User: What surface does this minibinder cover on its target, a probable chorismate pyruvate-lyase from Nitrincola?

Target: MHYSDIPLNGFTRSTWLSAKRRPALSSHWRNWLCDKGSLTEALIRASHGQFSVKLLSQNLAIPTKDEASALGLNPKQRVLIREVELLGHQQPWVYARSVVPVATLKQCHQRLNRLGSRSLGTMLFTDPTIKRGDIELCHFYANGQAYPSRRSVFWIAAHPLLVTEIFLPPMQQITYHPNA

Starting binder: SPNYSADDLQRLADVADAIEFAQEIIAETQRKLAAGAPGREKLEKMLAFYQKLLRQLKEERQEIIDANQ

Here is the predicted structure of the unmutated complex.
């Protein structure tokens, strides 16, 4: 199975459920899906530093109705949609989709300029003024496979963005290492 | 235009603000490149990103206008 061009076409999903509802999960998936810290840092630890990001696409487009609802957007509003693979040992481990209204992008850009050259991911987990919504969990389904998945909304000066992460089959075998 | 809904007028205002933002970043980035500022590769990638965003925002604006003909 090739993960480099995973389209969400043909995927179905279960209903999003707040992690606070403590859904039945193995300890393996509870550790990965419910970690409130940086997934990037957790993947760097689990890959022993052999972590990279592959950009799949980045375009202004209409989000799904579900995503527009989660962000409180006009359903006709186009937003920046960025899709990447997060790679451990050059193998796709996580597909990540960010849905970013342009007004939120403006806030991110202004903050990064004032704070130097920190990355967006670093800013989201280190800036105390950024509010994070609850982690929501689901499974995406395709080709007879279930993909454990999560999402959360981040708020930057009251401007939201949404991050969705779909954990690919190799992650079944990757041990979660808590931050020491 | 007298035929625009309040919703479409708000959408046009939001797109216009986004266009102005993208144009400001493009102009600033072009000035830094012309001045030989350090980090040329990063500046070139940022310029390409915002130029693409600007094109797509102009397409969105035109779509709203066209939908109200």
């Amino acid at each position: 199975m090739h993960y480099s061009d995973i389209p969400l076409n043909g995927f179905t999903r279960s209903t999003w459920l707040s992690a606070k509802r403590r859904p039945a999960l193995s300890s393996h998936w509870r550790n990965w899906l419910c970690d409130k810290g940086s997934l990037t840092e957790a993947l760097i630890r689990a890959s022993h530093g052999q972590f990279s990001v592959k950009l799949l696409s980045q375009n202004l487009a209409i989000p799904t109705k579900d995503e527009a609802s989660a962000l409180g957007l006009n359903p006709k509003q186009r937003v920046l949609i960025r899709e990447v693979e997060l790679l451990g040992h050059q193998q796709p481990w996580v597909y990540a989709r960010s849905v970013v209204p342009v007004a939120t992008l403006k806030q991110c850009h202004q903050r990064l300029n004032r704070l130097g050259s920190r990355s967006l991911g670093t800013m989201l987990f280190t800036d105390p003024t950024i509010k994070r919504g609850d982690i929501e969990l689901c499974h995406f389904y395709a080709n007879g496979q279930a993909y454990p998945s999560r999402r959360s909304v981040f708020w930057i000066a009251a401007h939201p963005l949404l991050v969705t992460e779909i954990f690919l089959p190799p992650m079944q075998q990757i041990t979660y290492h808590p931050n020491a | 235009s007298p035929n625009y809904s309040a919703d479409d007028l708000q959408r046009l205002a939001d797109v216009a603000d986004a266009i102005e933002f993208a144009q400001e970043i493009i102009a600033e980035t072009q000035r830094k490149l012309a001045a030989g500022a350090p980090g040329r590769e990063k500046l070139e990638k940022m310029l390409a990103f915002y130029q693409k965003l600007l094109r797509q925002l102009k397409e969105e604006r035109q779509e709203i206008i066209d939908a109200n003909q």

Model: Its two helices cover the target's strand residues Gln58, Asn59, Leu60 and Leu80, the loop from Asn74 to Arg78, and a helical stretch from Val102 to His109. Every structure and outcome here is computed, with no binder made or measured.

User: What does the binder substitution Phe49→Ile do?

Model: It is expected to hurt badly. Phe49, on the second helix, rests against target Gln58, Leu80 and Leu105, whereas the variant has no reliable placement. A shorter, branched side chain probably cannot cover that patch.

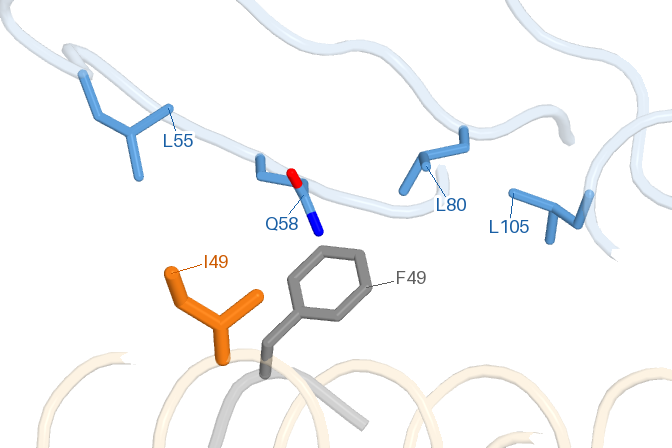
Phe49→Ile near target Gln58, Leu80 and Leu105, with the old side chain gray, the new orange and target residues blue. Throughout, dashed lines are the polar contacts of just the one model drawn; the text counts only contacts that most of the models share.

User: And Glu44→Gln?

Model: The model sees essentially no change. Neither side chain at this second-helix position keeps hold of the target, so the charge seems unimportant.

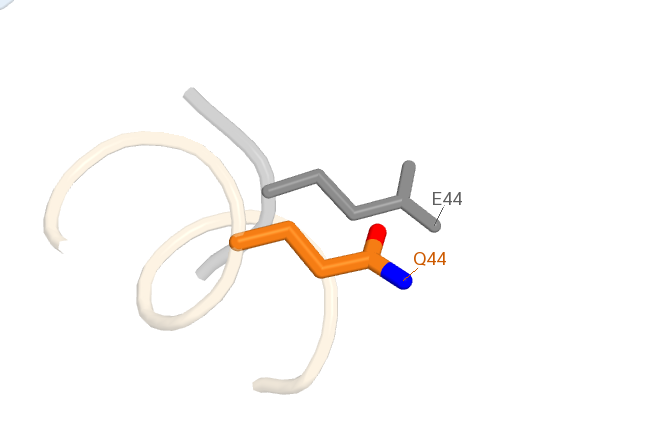
Glu44→Gln, with no target residue close enough to draw.

User: What about Phe21→Tyr + Ile25→Asn + Leu53→Tyr?

Model: Binding becomes far less likely, by the model. Originally, Phe21 touches target Lys106 and His109, Ile25 meets His109, and Leu53 meets Leu60. The variant cannot be placed with confidence. Added polarity may spoil these nonpolar contacts, but no single substitution can be blamed.

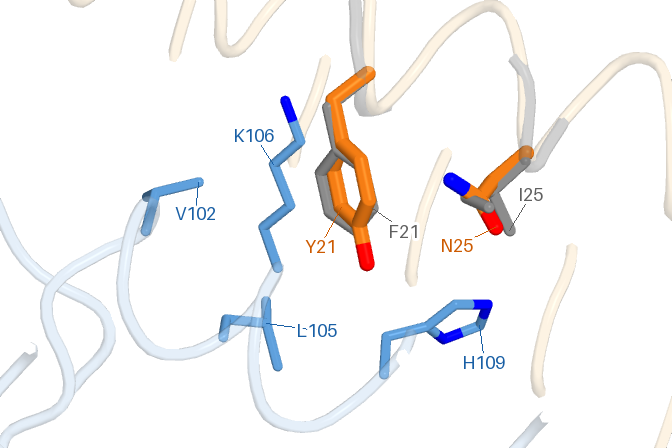
Phe21→Tyr and Ile25→Asn, overlaid on the earlier pose, near target Lys106 and His109.

User: How does Asp17→Arg + Ala18→Leu fare?

Model: A large loss is predicted, with no dependable pose. On the first helix, Asp17 forms a salt bridge with target Lys106 and Ala18 touches Val102. Arginine could repel the lysine, or leucine could crowd the valine.

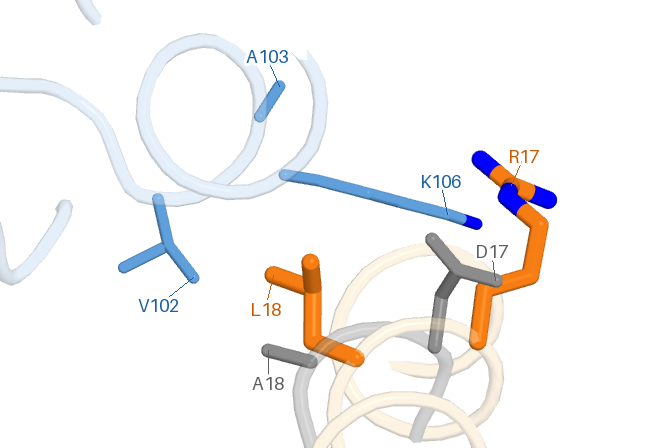
Asp17→Arg and Ala18→Leu beside target Val102, Ala103 and Lys106.

User: Next is Asp7→Leu + Asp17→Asn + Glu63→Asp.

Model: This step is expected to help and becomes the running best. Leu7 lies against target Asn74 in place of a hydrogen bond, Asn17 gives up the Lys106 salt bridge, and Asp63 keeps the one to Arg78. Binder Arg11 moves from like-charged target Lys76 toward Gln77, while binder Leu53 and Leu57 gain target Leu105 and Val102, respectively. Better nonpolar contact may explain the gain, though the credit cannot be divided.

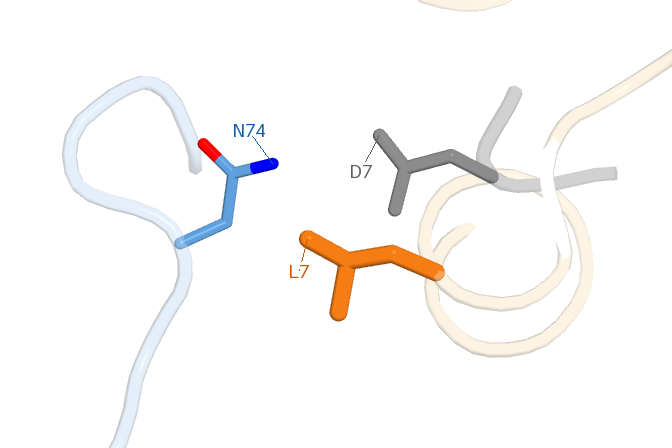
Asp7→Leu beside target Asn74.

User: What happens with Phe49→Tyr?

Model: By the model, it is much less likely to bind. Phe49 sits against target Gln58 and Leu80, but with tyrosine no trustworthy pose emerges. The site may lack room or a partner for the hydroxyl.

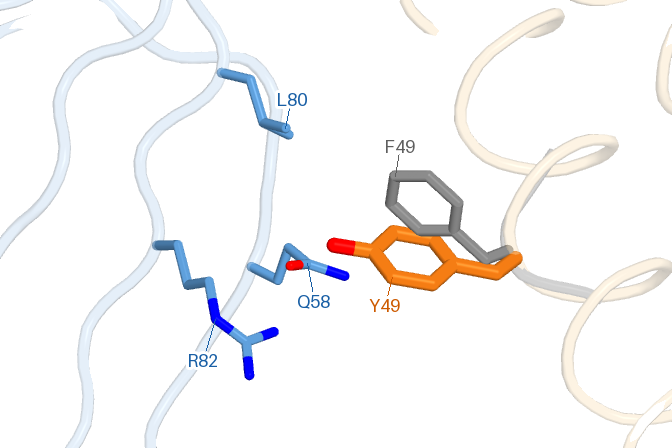
Phe49→Tyr, overlaid on the earlier pose, near target Gln58, Leu80 and Arg82.

User: And Lys42→Arg + Glu60→Tyr?

Model: The pair is more likely to bind, by the model, and is carried forward. Binder Tyr60 gives up glutamate's salt bridge to target Arg78 but keeps the hydrogen bond to its backbone, and spreads across target Leu60, Gln77 and Arg78. Arg42 only grazes target Ser117, so the ring seems the likelier cause.

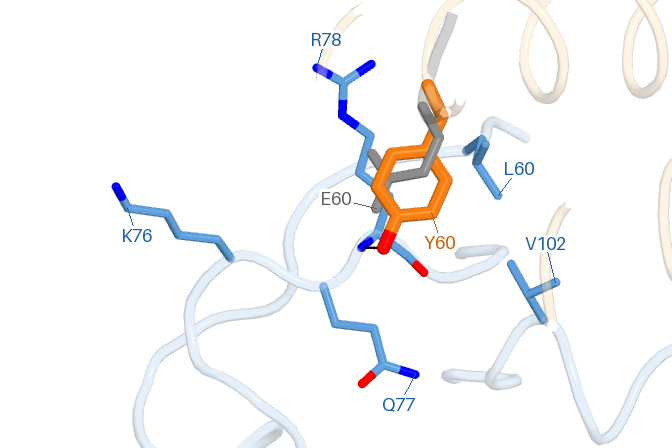
Glu60→Tyr among target Leu60, Gln77 and Arg78.

User: What does Tyr60→Glu alone do?

Model: It is expected to hurt, so tyrosine stays. The salt bridge to target Arg78 returns, but the ring's contacts with Leu60 and Gln77 go, as does binder Gln56's hydrogen bond to target Asn59. Covering this surface appears to matter more than pairing charges.

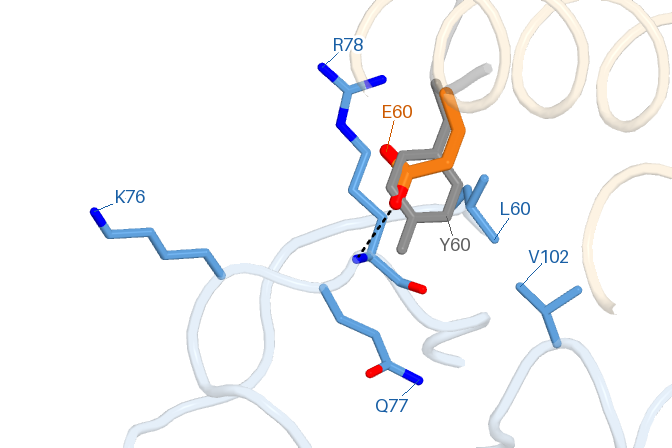
Tyr60→Glu among target Leu60, Gln77 and Arg78.

User: How about Leu57→Ala?

Model: The predicted damage is large. Leu57 spans target Leu60 and Val102, while alanine merely brushes Leu60. Binder Tyr60 also loses target Leu60, Gln77 and its backbone hydrogen bond, despite gains along the binder's first helix. Leucine probably both fills the gap and supports the ring.

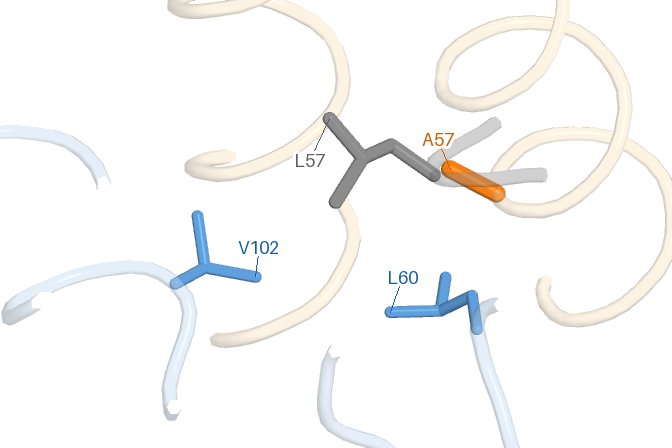
Leu57→Ala near target Leu60 and Val102.

User: What comes of Phe21→Leu + Phe49→His?

Model: The model makes this less likely to bind. Leu21 retains target Lys106 and His109 and adds Leu105. His49 hydrogen-bonds to target Gln58 but loses Leu80, and binder Tyr50 lets go of target His109. Either loss could outweigh the new contacts.

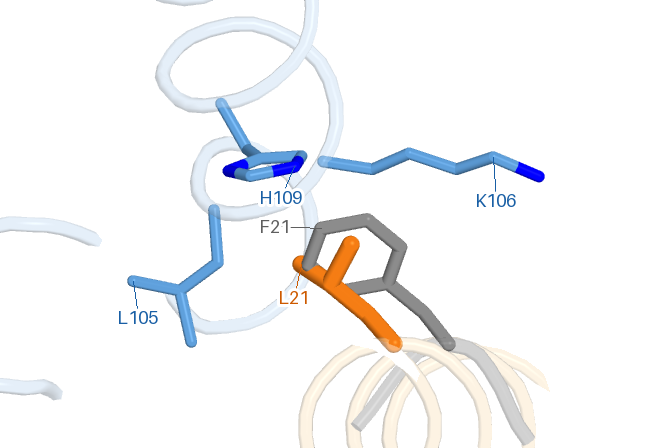
Phe21→Leu near target Leu105, Lys106 and His109.

User: And Arg11→Met?

Model: Methionine is expected to help, giving a new running best. Arg11 only skims target Lys76 and Gln77, whereas Met11 settles against both. Lys76 also gains contact with binder Leu7 and a salt bridge to binder Asp8. Removing a positive charge plausibly lets the lysine approach.

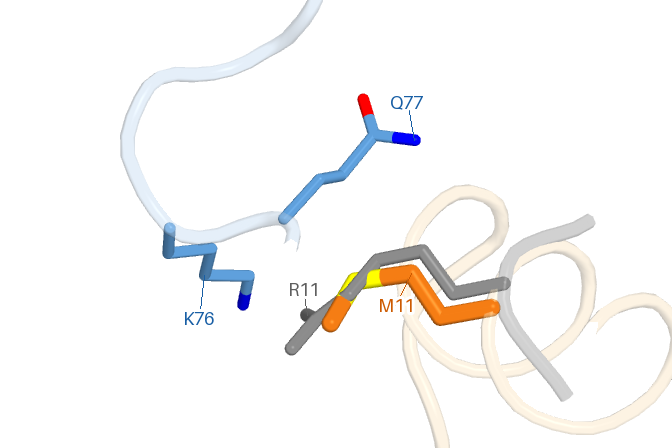
Arg11→Met beside target Lys76 and Gln77.

User: Next is Met11→Glu + Gln56→Tyr.

Model: This is far less likely to bind, by the model. Glu11 hydrogen-bonds to target Gln77 but leaves Lys76. Tyr56 still bonds to target Asn59 but loses glutamine's bond to the Leu60 backbone, and binder Lys52 loses its bond to the Gln58 backbone. Both the loop and strand contacts seem to suffer.

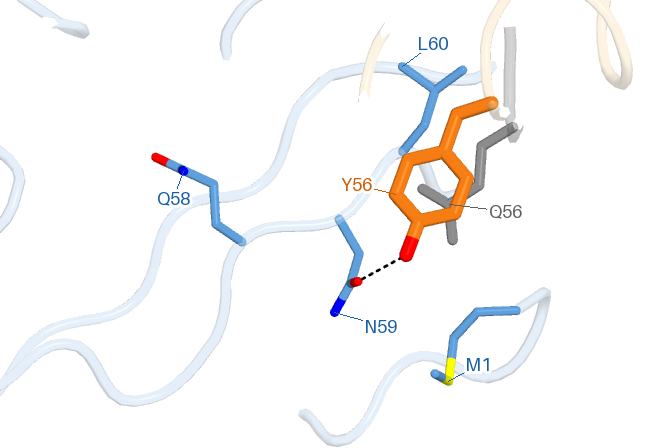
Gln56→Tyr near target Gln58, Asn59 and Leu60.

User: What about Tyr60→Met?

Model: Expect it to hurt greatly. Methionine still touches target Arg78 and Val102, but loses Leu60 and the Arg78 backbone bond. Target Lys76 also parts from binder Leu7, Asp8 and Met11. That hydrogen bond, which both tyrosine and glutamate make, may help anchor the loop.

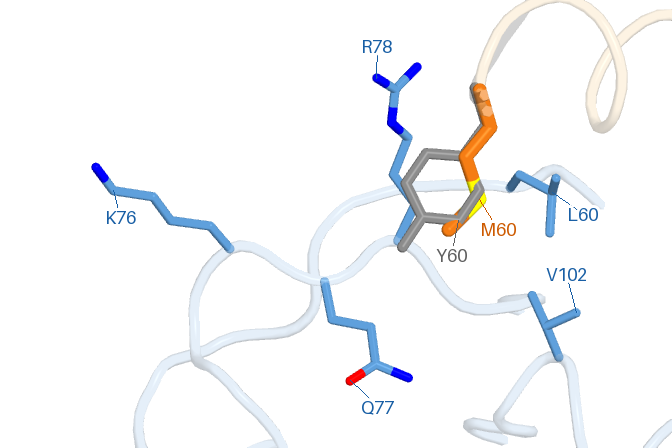
Tyr60→Met among target Leu60, Arg78 and Val102.

User: How does Asp14→Tyr + Phe21→Tyr + Lys52→Thr do?

Model: Predicted binding falls sharply, and the pose becomes uncertain. Beforehand, Asp14 grazes target Val102 and Ala103, Phe21 meets Lys106 and His109, and Lys52 hydrogen-bonds to Asn59 and the Gln58 backbone. Threonine may be too short, or either tyrosine may fit poorly.

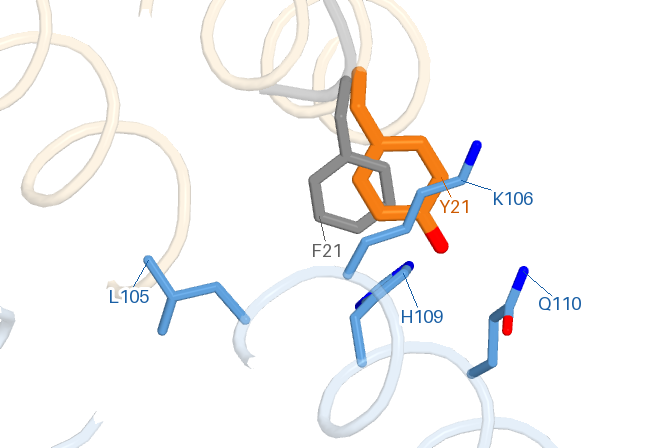
Phe21→Tyr near target Leu105, Lys106, His109 and Gln110.

User: And Arg42→Lys?

Model: The predicted outcome is about the same. Neither residue makes lasting contact with the target, which again credits Tyr60 for the earlier gain. The running best keeps arginine.

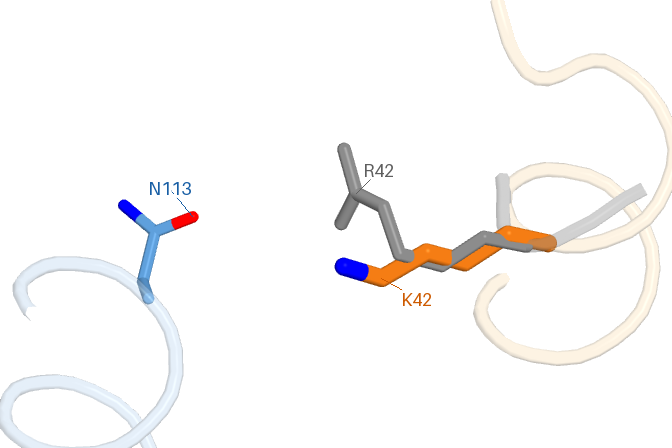
Arg42→Lys near target Asn113.

User: What does Met11→Leu + Val15→Ala do?

Model: It makes no real difference in the model and is not carried forward. Leu11 meets target Lys76 and Gln77 as methionine does, and position 15 stays at the fringe of target Val102. Either nonpolar residue seems to suit position 11.

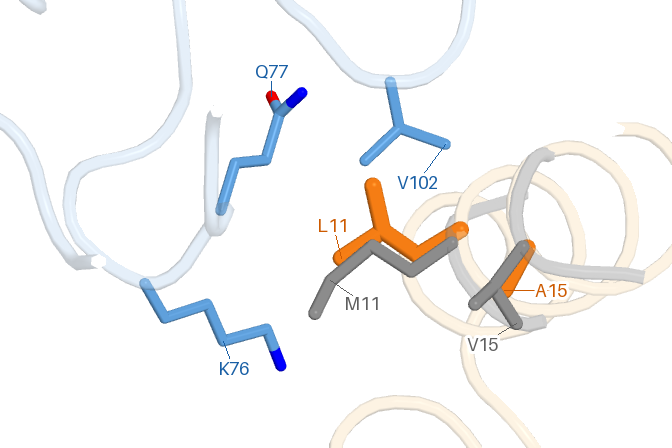
Met11→Leu and Val15→Ala near target Lys76, Gln77 and Val102.

User: How about Phe21→Tyr + Phe49→His + Leu57→Phe?

Model: Together they are expected to hurt considerably. Tyr21 keeps target His109 but loses Lys106, and His49 leaves Gln58 and Leu80 for Leu55. Phe57 trades target Val102 for Leu105, which binder Leu53 loses. The central fit appears disturbed, with no one substitution isolated.

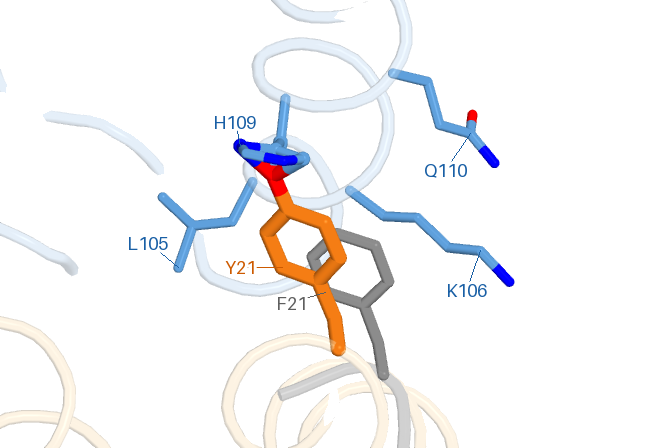
Phe21→Tyr near target Leu105, Lys106 and His109.

User: And Leu7→Tyr + Arg42→Lys + Leu53→Gln?

Model: The model rates this much less likely to bind and finds no convincing placement. Leu7 normally rests on target Asn74 and Lys76, and Leu53 on Leu105. Since Arg42→Lys alone changes little, the bulkier Tyr7 or polar Gln53 is the likelier cause.

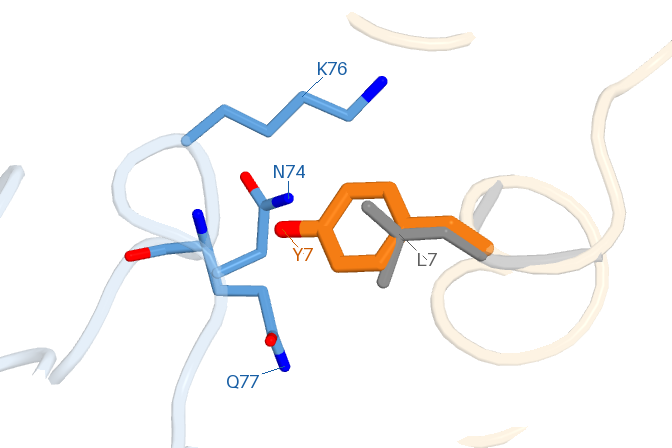
Leu7→Tyr, overlaid on the earlier pose, near target Asn74, Lys76 and Gln77.

User: Which design is best overall?

Model: The one carrying Asp7→Leu + Arg11→Met + Asp17→Asn + Lys42→Arg + Glu60→Tyr + Glu63→Asp. By the model, it is far more likely to bind than the start, and its interface is confidently predicted.

Final binder: SPNYSALDLQMLADVANAIEFAQEIIAETQRKLAAGAPGRERLEKMLAFYQKLLRQLKEYRQDIIDANQ

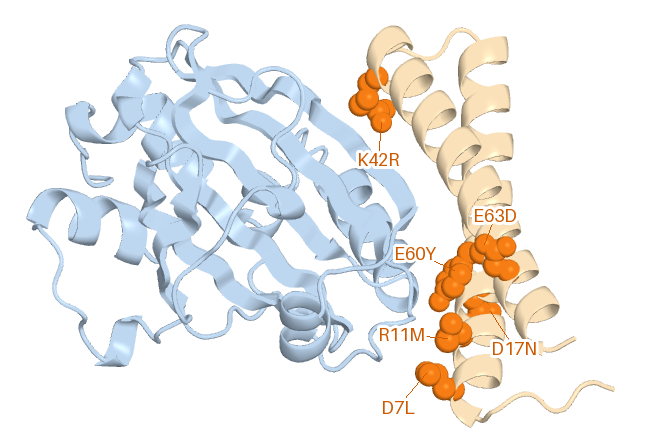
The final complex, with the target pale blue, the binder pale orange and side chains that differ from the start as orange spheres.

User: What does this target want from a binder?

Model: The predictions favor a nonpolar center, with binder Phe49 against target Gln58 and Leu80, and binder Leu57 across target Leu60 and Val102. Binder Tyr60 adds a broad ring and a bond to the target's Arg78 backbone. Beside target Lys76, they favor methionine or leucine at binder position 11, with Leu7 and acidic Asp8 nearby.

Other supporting residues change only in combinations, or not at all, so their evidence is weaker. Binder Phe21, Ile25 and Tyr50 surround target His109, and binder Leu53 covers target Leu105. Binder Lys52 and Gln56 hydrogen-bond along the target strand, and binder Asp63 pairs with target Arg78.

The predictions argue against replacing Phe49 even with tyrosine, shrinking Leu57, giving up the ring at binder position 60, or placing a positive charge at position 11. Binder positions 42 and 44 tolerate the conservative changes tried.